A binder at this site had to cover exposed hydrophobic side chains while accommodating charges of both signs, with arginines on the target's strands and acidic residues on a neighbouring helix. The target was a transcobalamin-like C-terminal domain-containing protein from Streptomyces, and the design was an 88-residue minibinder. All structures and outcomes here were predicted computationally, and none was tested by experiment.

Target sequence: MAGVLLLPLALGAAPPVGAEGSTAAVRVAVTGGSYTASVGLVRTGPRTLFGGFYCAADGISPTPLTALVDADEIYGLGGVQARWDTATQDYVVTEIHGDAASGTKKWNAYVNEKKITKGPCHTAIKGGDKVRWTLE

Starting binder: FAFFKRTNSLLKDLMIVPDELVDDYMEMIFSRLSNQGKKALPGSKRFEELYEYYGNEAQKAKKEKDIEKKKNAFDKMVKEYMSELEKI

Modelled complex:
């Protein structure tokens, strides 16, 4: 059996040439069990998160999760933890500021008070949006 | 510090944002620099002194009514803050 030499693609999940990810200025709020925060302005855009997967809606838009991670970097939310779910091809947030999801509560995202339906890396946000993450 | 590069990029953005967002951008820039500085300099008394001093200077810059003078005063203040942080 002759071996097939596969060269790994060294390029990350960078946007196509001529198409750049958009940035947006949004507001972020977090409501956990014991932690509540409403932070100032958050400039956010598509990016690789957690040293793992590229997070961008339609490959070009910021998302509720990029906003959350950027909010933590800007204001200090005590850390954001997530796992990758291969079934949905998206992240699931497991902990914000030490408030961990459990069998009865999970971290859910809302954009302009509407619960997201497409997942944290598949939901586009735009300038002026209000993003809320709630442990419920 | 690697986070100085992002701070400088945000200062450039400050110069072109709509006037009504300038104060919010200033707060974001100061907060990011301070949060990253605190993580890079844990337990530093000198950092806490600089944070307090430059927080007051940020408030002075926000009092400027001329939007271009406001942006320039804030830019100068942030660059001084970064310079002082680098000395620690």
């Amino acid at each position: 059996m002759a071996g097939v030499l596969l060269l790994p693609l060294a390029l990350g999940a960078a946007p196509p040439v001529g198409a750049e990810g958009s940035t947006a200025a949004v507001r972020v709020a977090v409501t956990g069990g014991s932690y509540t925060a409403s932070v100032g302005l958050v400039r956010t855009g598509p990016r690789t998160l957690f040293g793992g997967f590229y997070c961008a809606a339609d490959g070009i838009s910021p998302t509720p999760l990029t906003a959350l991670v950027d909010a933590d970097e800007i204001y200090g939310l005590g850390g954001v933890q997530a796992r990758w779910d291969t079934a949905t091809q998206d992240y699931v947030v497991t902990e914000i500021h030490g408030d961990a999801a459990s069998g009865t509560k999970k971290w859910n995202a809302y954009v302009n008070e509407k619960k997201i339906t497409k997942g944290p890396c598949h939901t586009a946000i735009k300038g002026g949006d209000k993003v809320r993450w709630t442990l419920e | 510090f690697a986070f100085f590069k992002r701070t400088n990029s945000l200062l450039k953005d400050l110069m072109i944002v709509p006037d009504e967002l300038v104060d919010d951008y200033m707060e974001m820039i100061f907060s990011r620099l301070s949060n990253q500085g605190k993580k890079a300099l844990p337990g530093s008394k000198r950092f806490e002194e600089l944070y307090e001093y430059y927080g007051n200077e940020a408030q002075k810059a926000k009092k400027e009514k001329d939007i271009e003078k406001k942006k320039n005063a804030f830019d100068k203040m942030v660059k001084e803050y970064m310079s002082e942080l680098e000395k620690i």

On the binder's first helix, Leu10 lay against target Arg43, Asp13 formed a salt bridge with it, and Arg6 brought a like charge close by. On the second helix, Asp24 paired with target Arg27, Tyr25 rested on Leu41 and Arg43, and Met28 touched Leu41, Val42, Arg43 and Ile74. Further along, binder Ser31, Arg32, Asn35 and Gln36 met the target's helical stretch from Asp72 to Tyr75. Each candidate was made by swapping residues in the template, meaning the best design up to that point.

M28S came out far behind the starting design in the prediction. Binder Met28 had reached from the target's Leu41, Val42 and Arg43 across to Ile74, and with serine there the binder could not be placed reliably. A short, polar side chain probably left that patch uncovered.

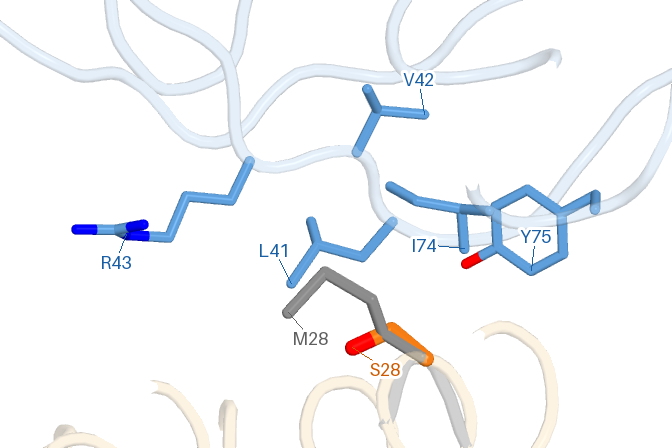
M28S laid onto the template's pose near target Leu41, Val42, Arg43 and Ile74, with the old side chain gray, the new one orange and target residues blue. Throughout, dashed lines are the polar contacts of just the one model drawn; the discussion ignores those that don't recur across predictions.

L10V+D13E+Y25F+Q36N was expected to hurt badly. Binder Leu10, Asp13 and Tyr25 had surrounded target Arg43, while Gln36 had hydrogen-bonded to the backbone of target Glu73. Each swap was chemically conservative, yet together they left no trustworthy pose, and the loss could not be traced to any one of them.

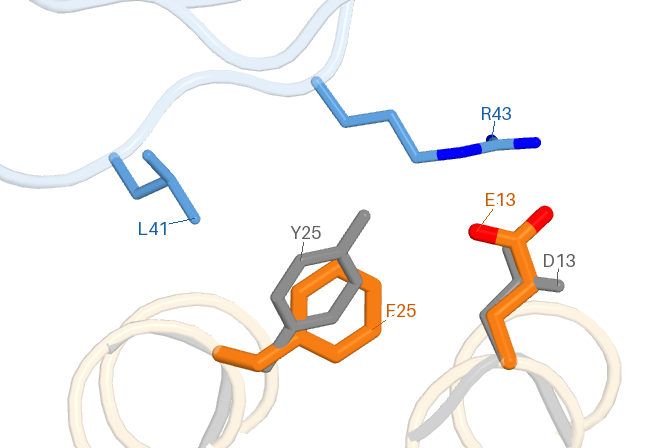
Y25F and D13E overlaid on the template's pose, beside target Leu41 and Arg43.

L10Y came out far ahead in the prediction and became the template. Like the leucine before it, binder Tyr10 lay against target Arg43. An aromatic ring can offer arginine a broad face and a cation–π interaction, which may explain the gain. It came even though binder Arg6 now sat near another positive charge, target Arg47.

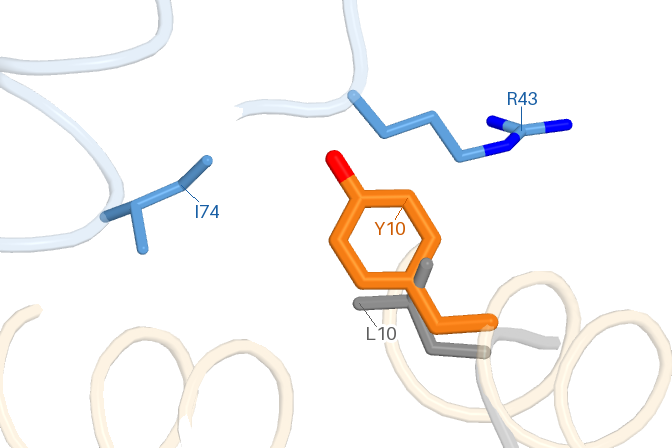
L10Y with target Arg43 and Ile74.

D13E+Y25P+N35W+Q36L fell far behind the new template. Binder Asn35 and Gln36 had hydrogen-bonded to the target backbone around Asp72 and Glu73, Tyr25 had covered Leu41, and Asp13 had paired with Arg43. No dependable pose emerged. Proline may have disrupted the second helix, and the hydrophobic replacements probably suited the exposed backbone poorly, but these effects were not separated.

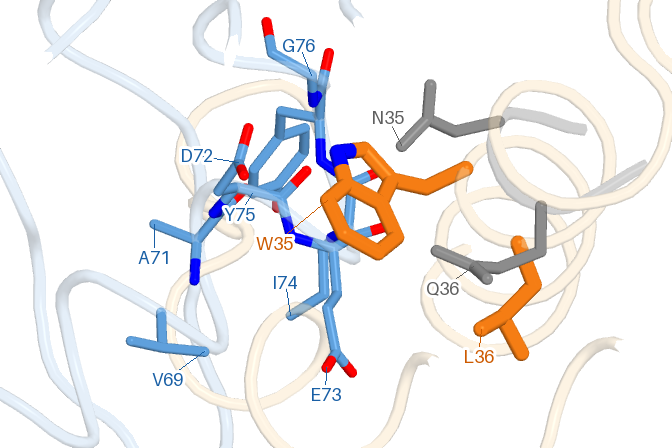
N35W and Q36L overlaid on the template's pose, near target Asp72, Glu73, Ile74 and Tyr75.

With Y25W, the prediction put the candidate far behind. Binder Tyr25 had leaned on target Leu41, and tryptophan kept that contact while also reaching Arg43. The contacts did not explain the loss, though they showed that touching more of the target need not improve a design.

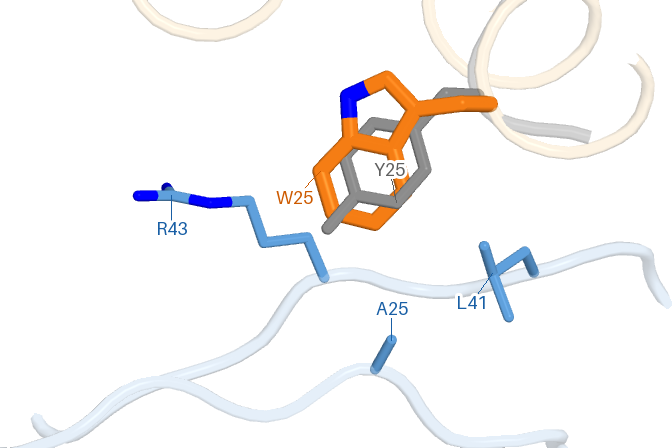
Y25W with target Ala25, Leu41 and Arg43.

The combination Y25F+M28L+R32L+S34A was expected to hurt. Binder Leu28 kept methionine's partners, Phe25 touched target Leu41 and Arg43, and position 34 stayed off the interface. Leu32 still met target Ile74 but lacked arginine's salt bridge to Glu73 and the backbone hydrogen bond to Ile74. Those losses were a plausible but unproven cause, and they came alongside new contacts from binder Arg6 to Glu73 and from Asn35 to Tyr75.

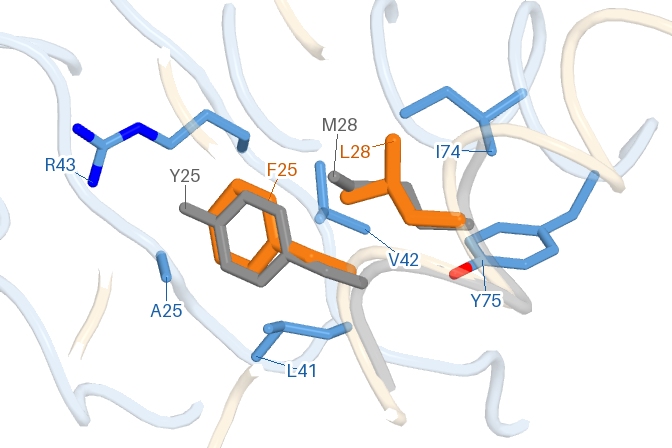
M28L and Y25F among target Leu41, Val42, Arg43 and Ile74.

R32Y was expected to help, and it joined Tyr10 in the template. Binder position 32 gave up its salt bridge with target Glu73 and instead laid a ring against Glu73 and Ile74, keeping the backbone hydrogen bond to Ile74. Binder Arg6 took over the pairing with Glu73, so the design seemed to gain packing without leaving that charge unmatched.

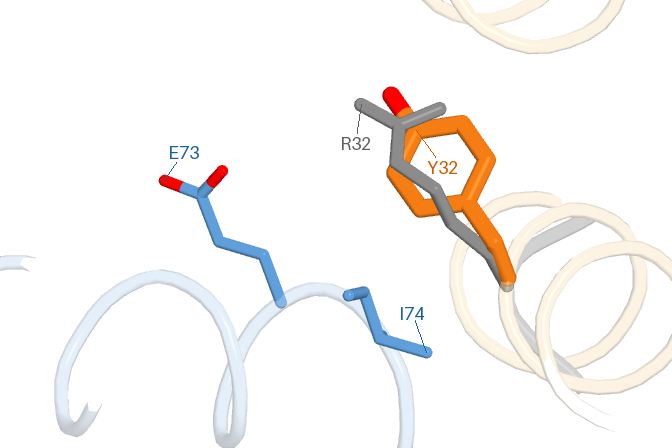
R32Y with target Glu73 and Ile74.

P18S made no real difference to the prediction and was not kept. Neither proline nor serine held a lasting target contact from this binder loop. Binder Asn35 stopped touching target Ile74, apparently at little cost.

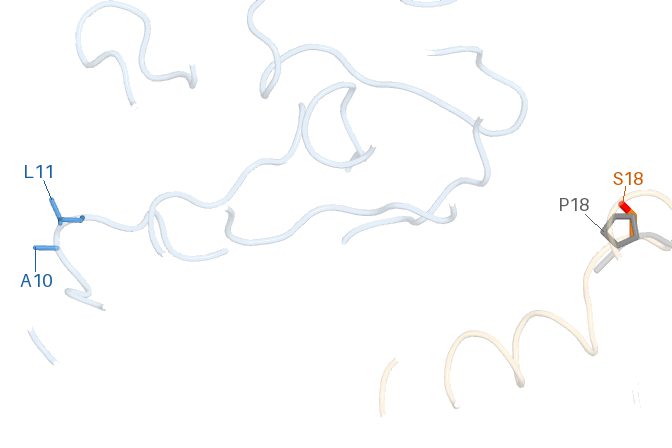
P18S with target Ala10 and Leu11.

The M28Q candidate came out far behind. Binder Gln28 still reached target Leu41, Arg43 and Ile74 and added a hydrogen bond to the Arg43 backbone, but it lost methionine's contact with Val42. Since the two side chains are similar in length, the likely trouble was a polar amide in a largely hydrophobic spot, a cost the new bond did not seem to repay.

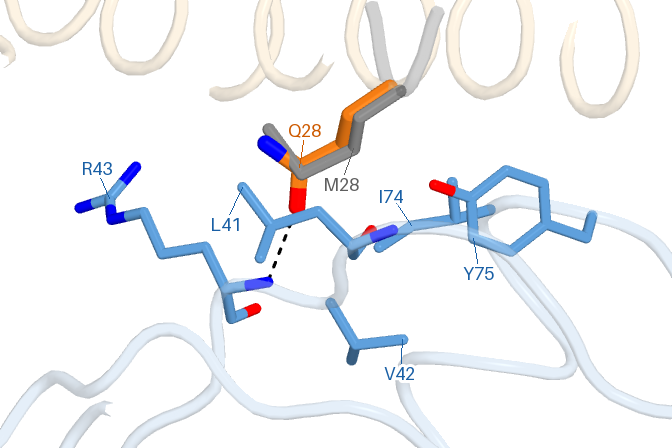
M28Q among target Leu41, Val42, Arg43 and Ile74.

Y10L+M28L+Y32F+N35A was expected to hurt severely, and its placement on the target was uncertain. The swaps removed the binder's ring beside target Arg43, altered the side chains at 28 and 32 that met Ile74, and deleted the amide that had bonded to the backbone of Asp72 and Glu73. Undoing the earlier L10Y gain probably contributed, though its share was unknown.

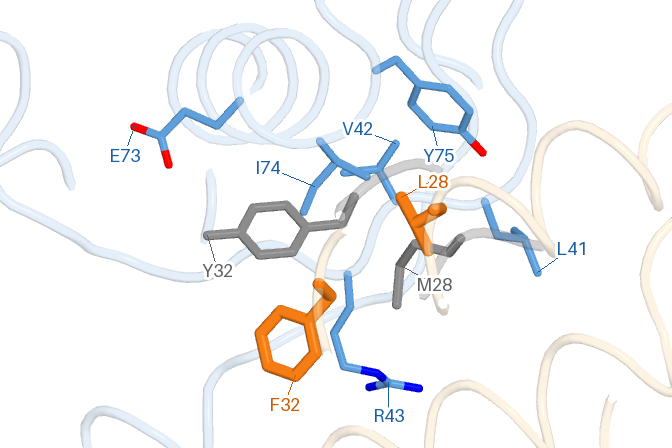
M28L and Y32F overlaid on the template's pose, near target Leu41, Arg43, Glu73 and Ile74.

L21A came out about level, so the template stayed as it was. Binder position 21, on the second helix, had no consistent target contact as either leucine or alanine, which probably explained the tolerance. Binder Asp13 gained some packing against target Arg43, without evident benefit.

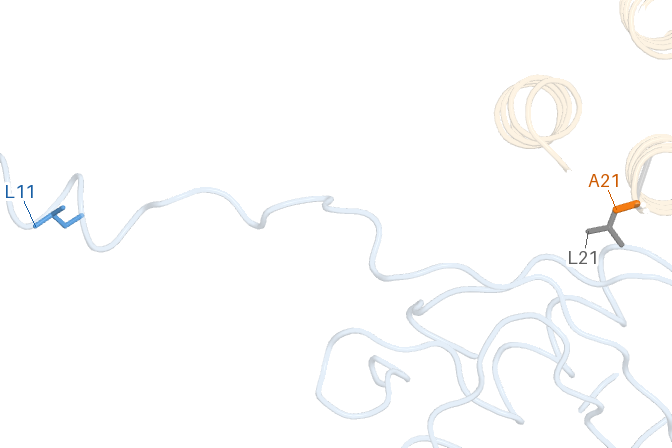
L21A with target Leu11.

F3Y+Y10D+Y25W+A61I came out ahead in the prediction, and all four swaps were carried forward. Binder Asp10 replaced ring packing on target Arg43 with a salt bridge, while Trp25 covered Leu41 and Arg43 without the hydrogen bond that Tyr25 had made to Arg43 in the outgoing template. Binder Arg6 left Glu73, bonded to the Arg43 backbone and touched Ile74. Binder positions 3 and 61 made no lasting target contact. Because Y25W alone had done so poorly in an earlier template, either its effect depended on its surroundings or the other swaps outweighed it.

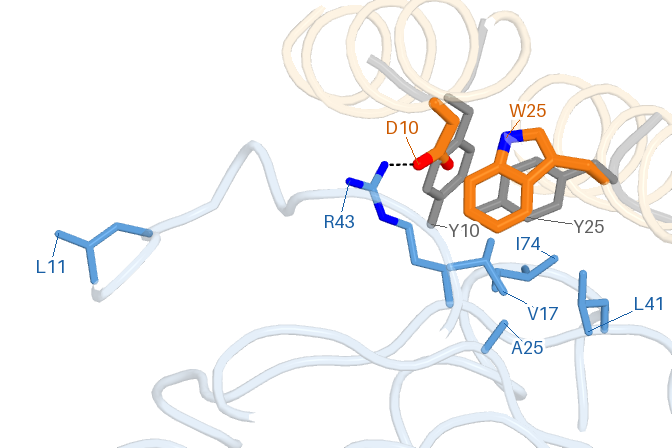
Y25W and Y10D with target Ala25, Leu41, Arg43 and Ile74.

The prediction placed P18V+L21W+D24N+Y32P far behind, with no credible pose. Binder Asp24 had formed a salt bridge with target Arg27, which Leu21 only grazed, and Pro18 had been off the interface. Asparagine removed the charge at 24, while proline at 32 removed the ring lying on target Glu73 and Ile74 and may have distorted the helix. Either could have mattered, as could the added bulk at 21.

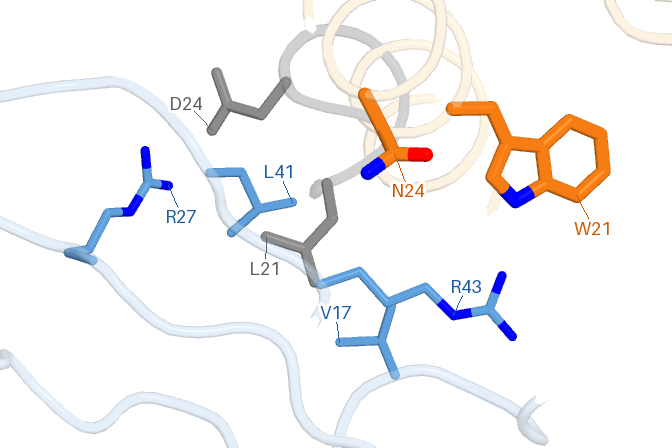
D24N and L21W overlaid on the template's pose, near target Val17, Arg27, Leu41 and Arg43.

On its own, Y32V was expected to hurt greatly. Binder Tyr32 had covered target Glu73 and Ile74 and shared a backbone hydrogen bond with the latter, whereas the valine candidate found no convincing position. Short, β-branched and a modest helix former, valine probably provided neither the reach nor the right local geometry.

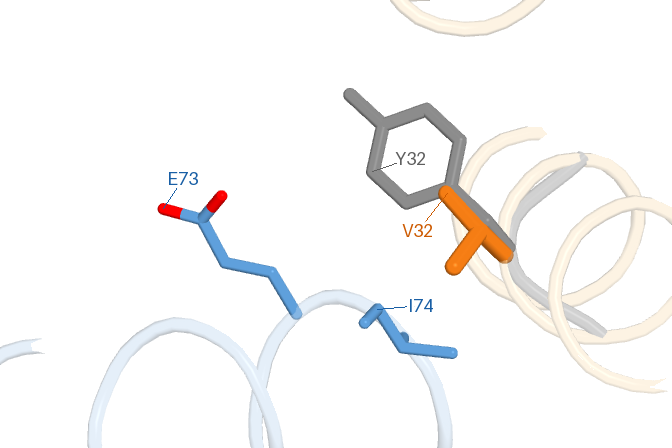
Y32V overlaid on the template's pose, beside target Glu73 and Ile74.

Y32Q came out behind the template. Binder Gln32 preserved the packing and backbone bond with target Ile74 but no longer lay against Glu73. Binder Gln36 also lost its bond to the Glu73 backbone, and a renewed salt bridge from Arg6 to Glu73 apparently did not compensate. This suggested that the ring helped seat this part of the helix.

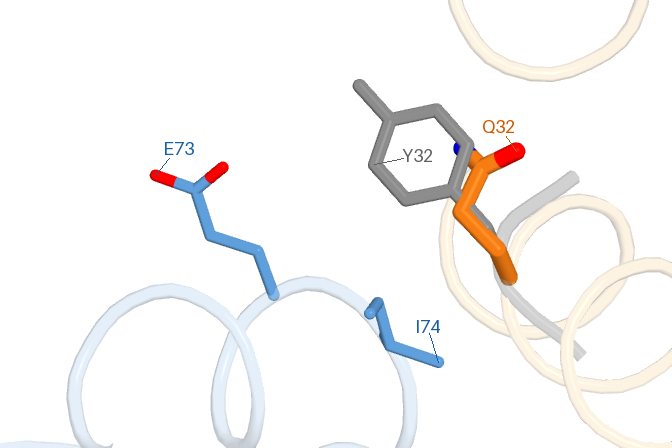
Y32Q with target Glu73 and Ile74.

D13E was expected neither to help nor to hurt, and it was left out. Binder Glu13 stayed against target Arg43 but lost the salt bridge that aspartate had made. That pairing may have been dispensable because binder Asp10 already matched the same charge.

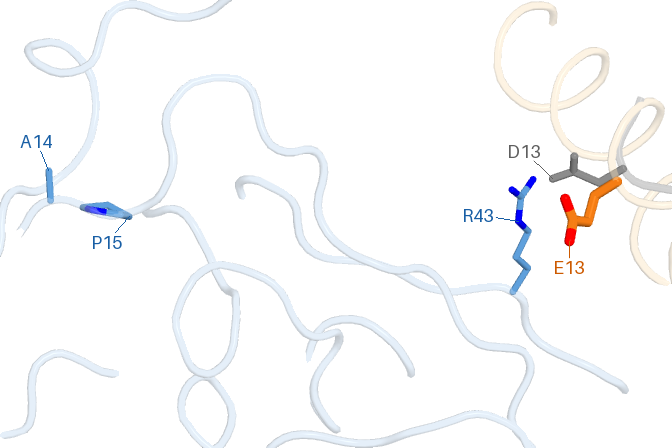
D13E with target Ala14, Pro15 and Arg43.

The best design overall carried F3Y+L10D+Y25W+R32Y+A61I relative to the start. It came out far ahead of the starting binder in the prediction, with a confidently modelled interface.

Final binder: FAYFKRTNSDLKDLMIVPDELVDDWMEMIFSYLSNQGKKALPGSKRFEELYEYYGNEAQKIKKEKDIEKKKNAFDKMVKEYMSELEKI

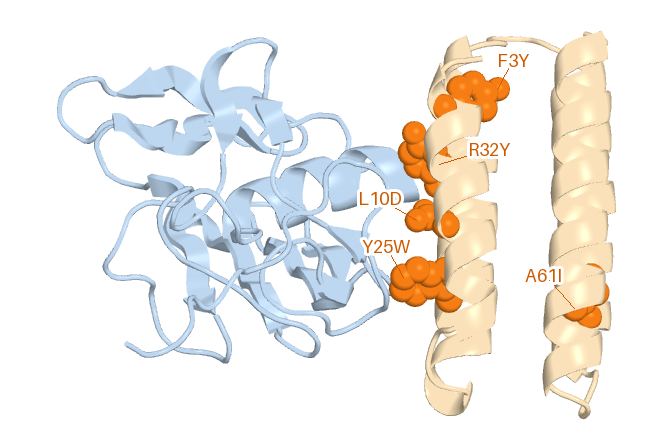
The whole final complex, with the target pale blue, the binder pale orange and side chains that differ from the start as orange spheres.

Taken together, the predictions favored a binder with a long hydrophobic side chain at 28, where methionine spanned target Leu41, Val42, Arg43 and Ile74. At binder position 32 they preferred tyrosine, lying over target Glu73 and Ile74, to arginine, glutamine or valine. Beside target Arg43, binder position 10 did better as tyrosine than as leucine, and the best design used aspartate there with tryptophan at 25, a pairing supported only within a larger set of swaps. That design also retained Asp24 opposite target Arg27, and Asn35 and Gln36 against the backbone of the acidic helix, although none of these was changed alone. Binder positions 13, 18 and 21 tolerated the single swaps tried. The predictions argued against a polar residue at 28, against giving up the ring at 32 and, less directly, against proline in the second helix.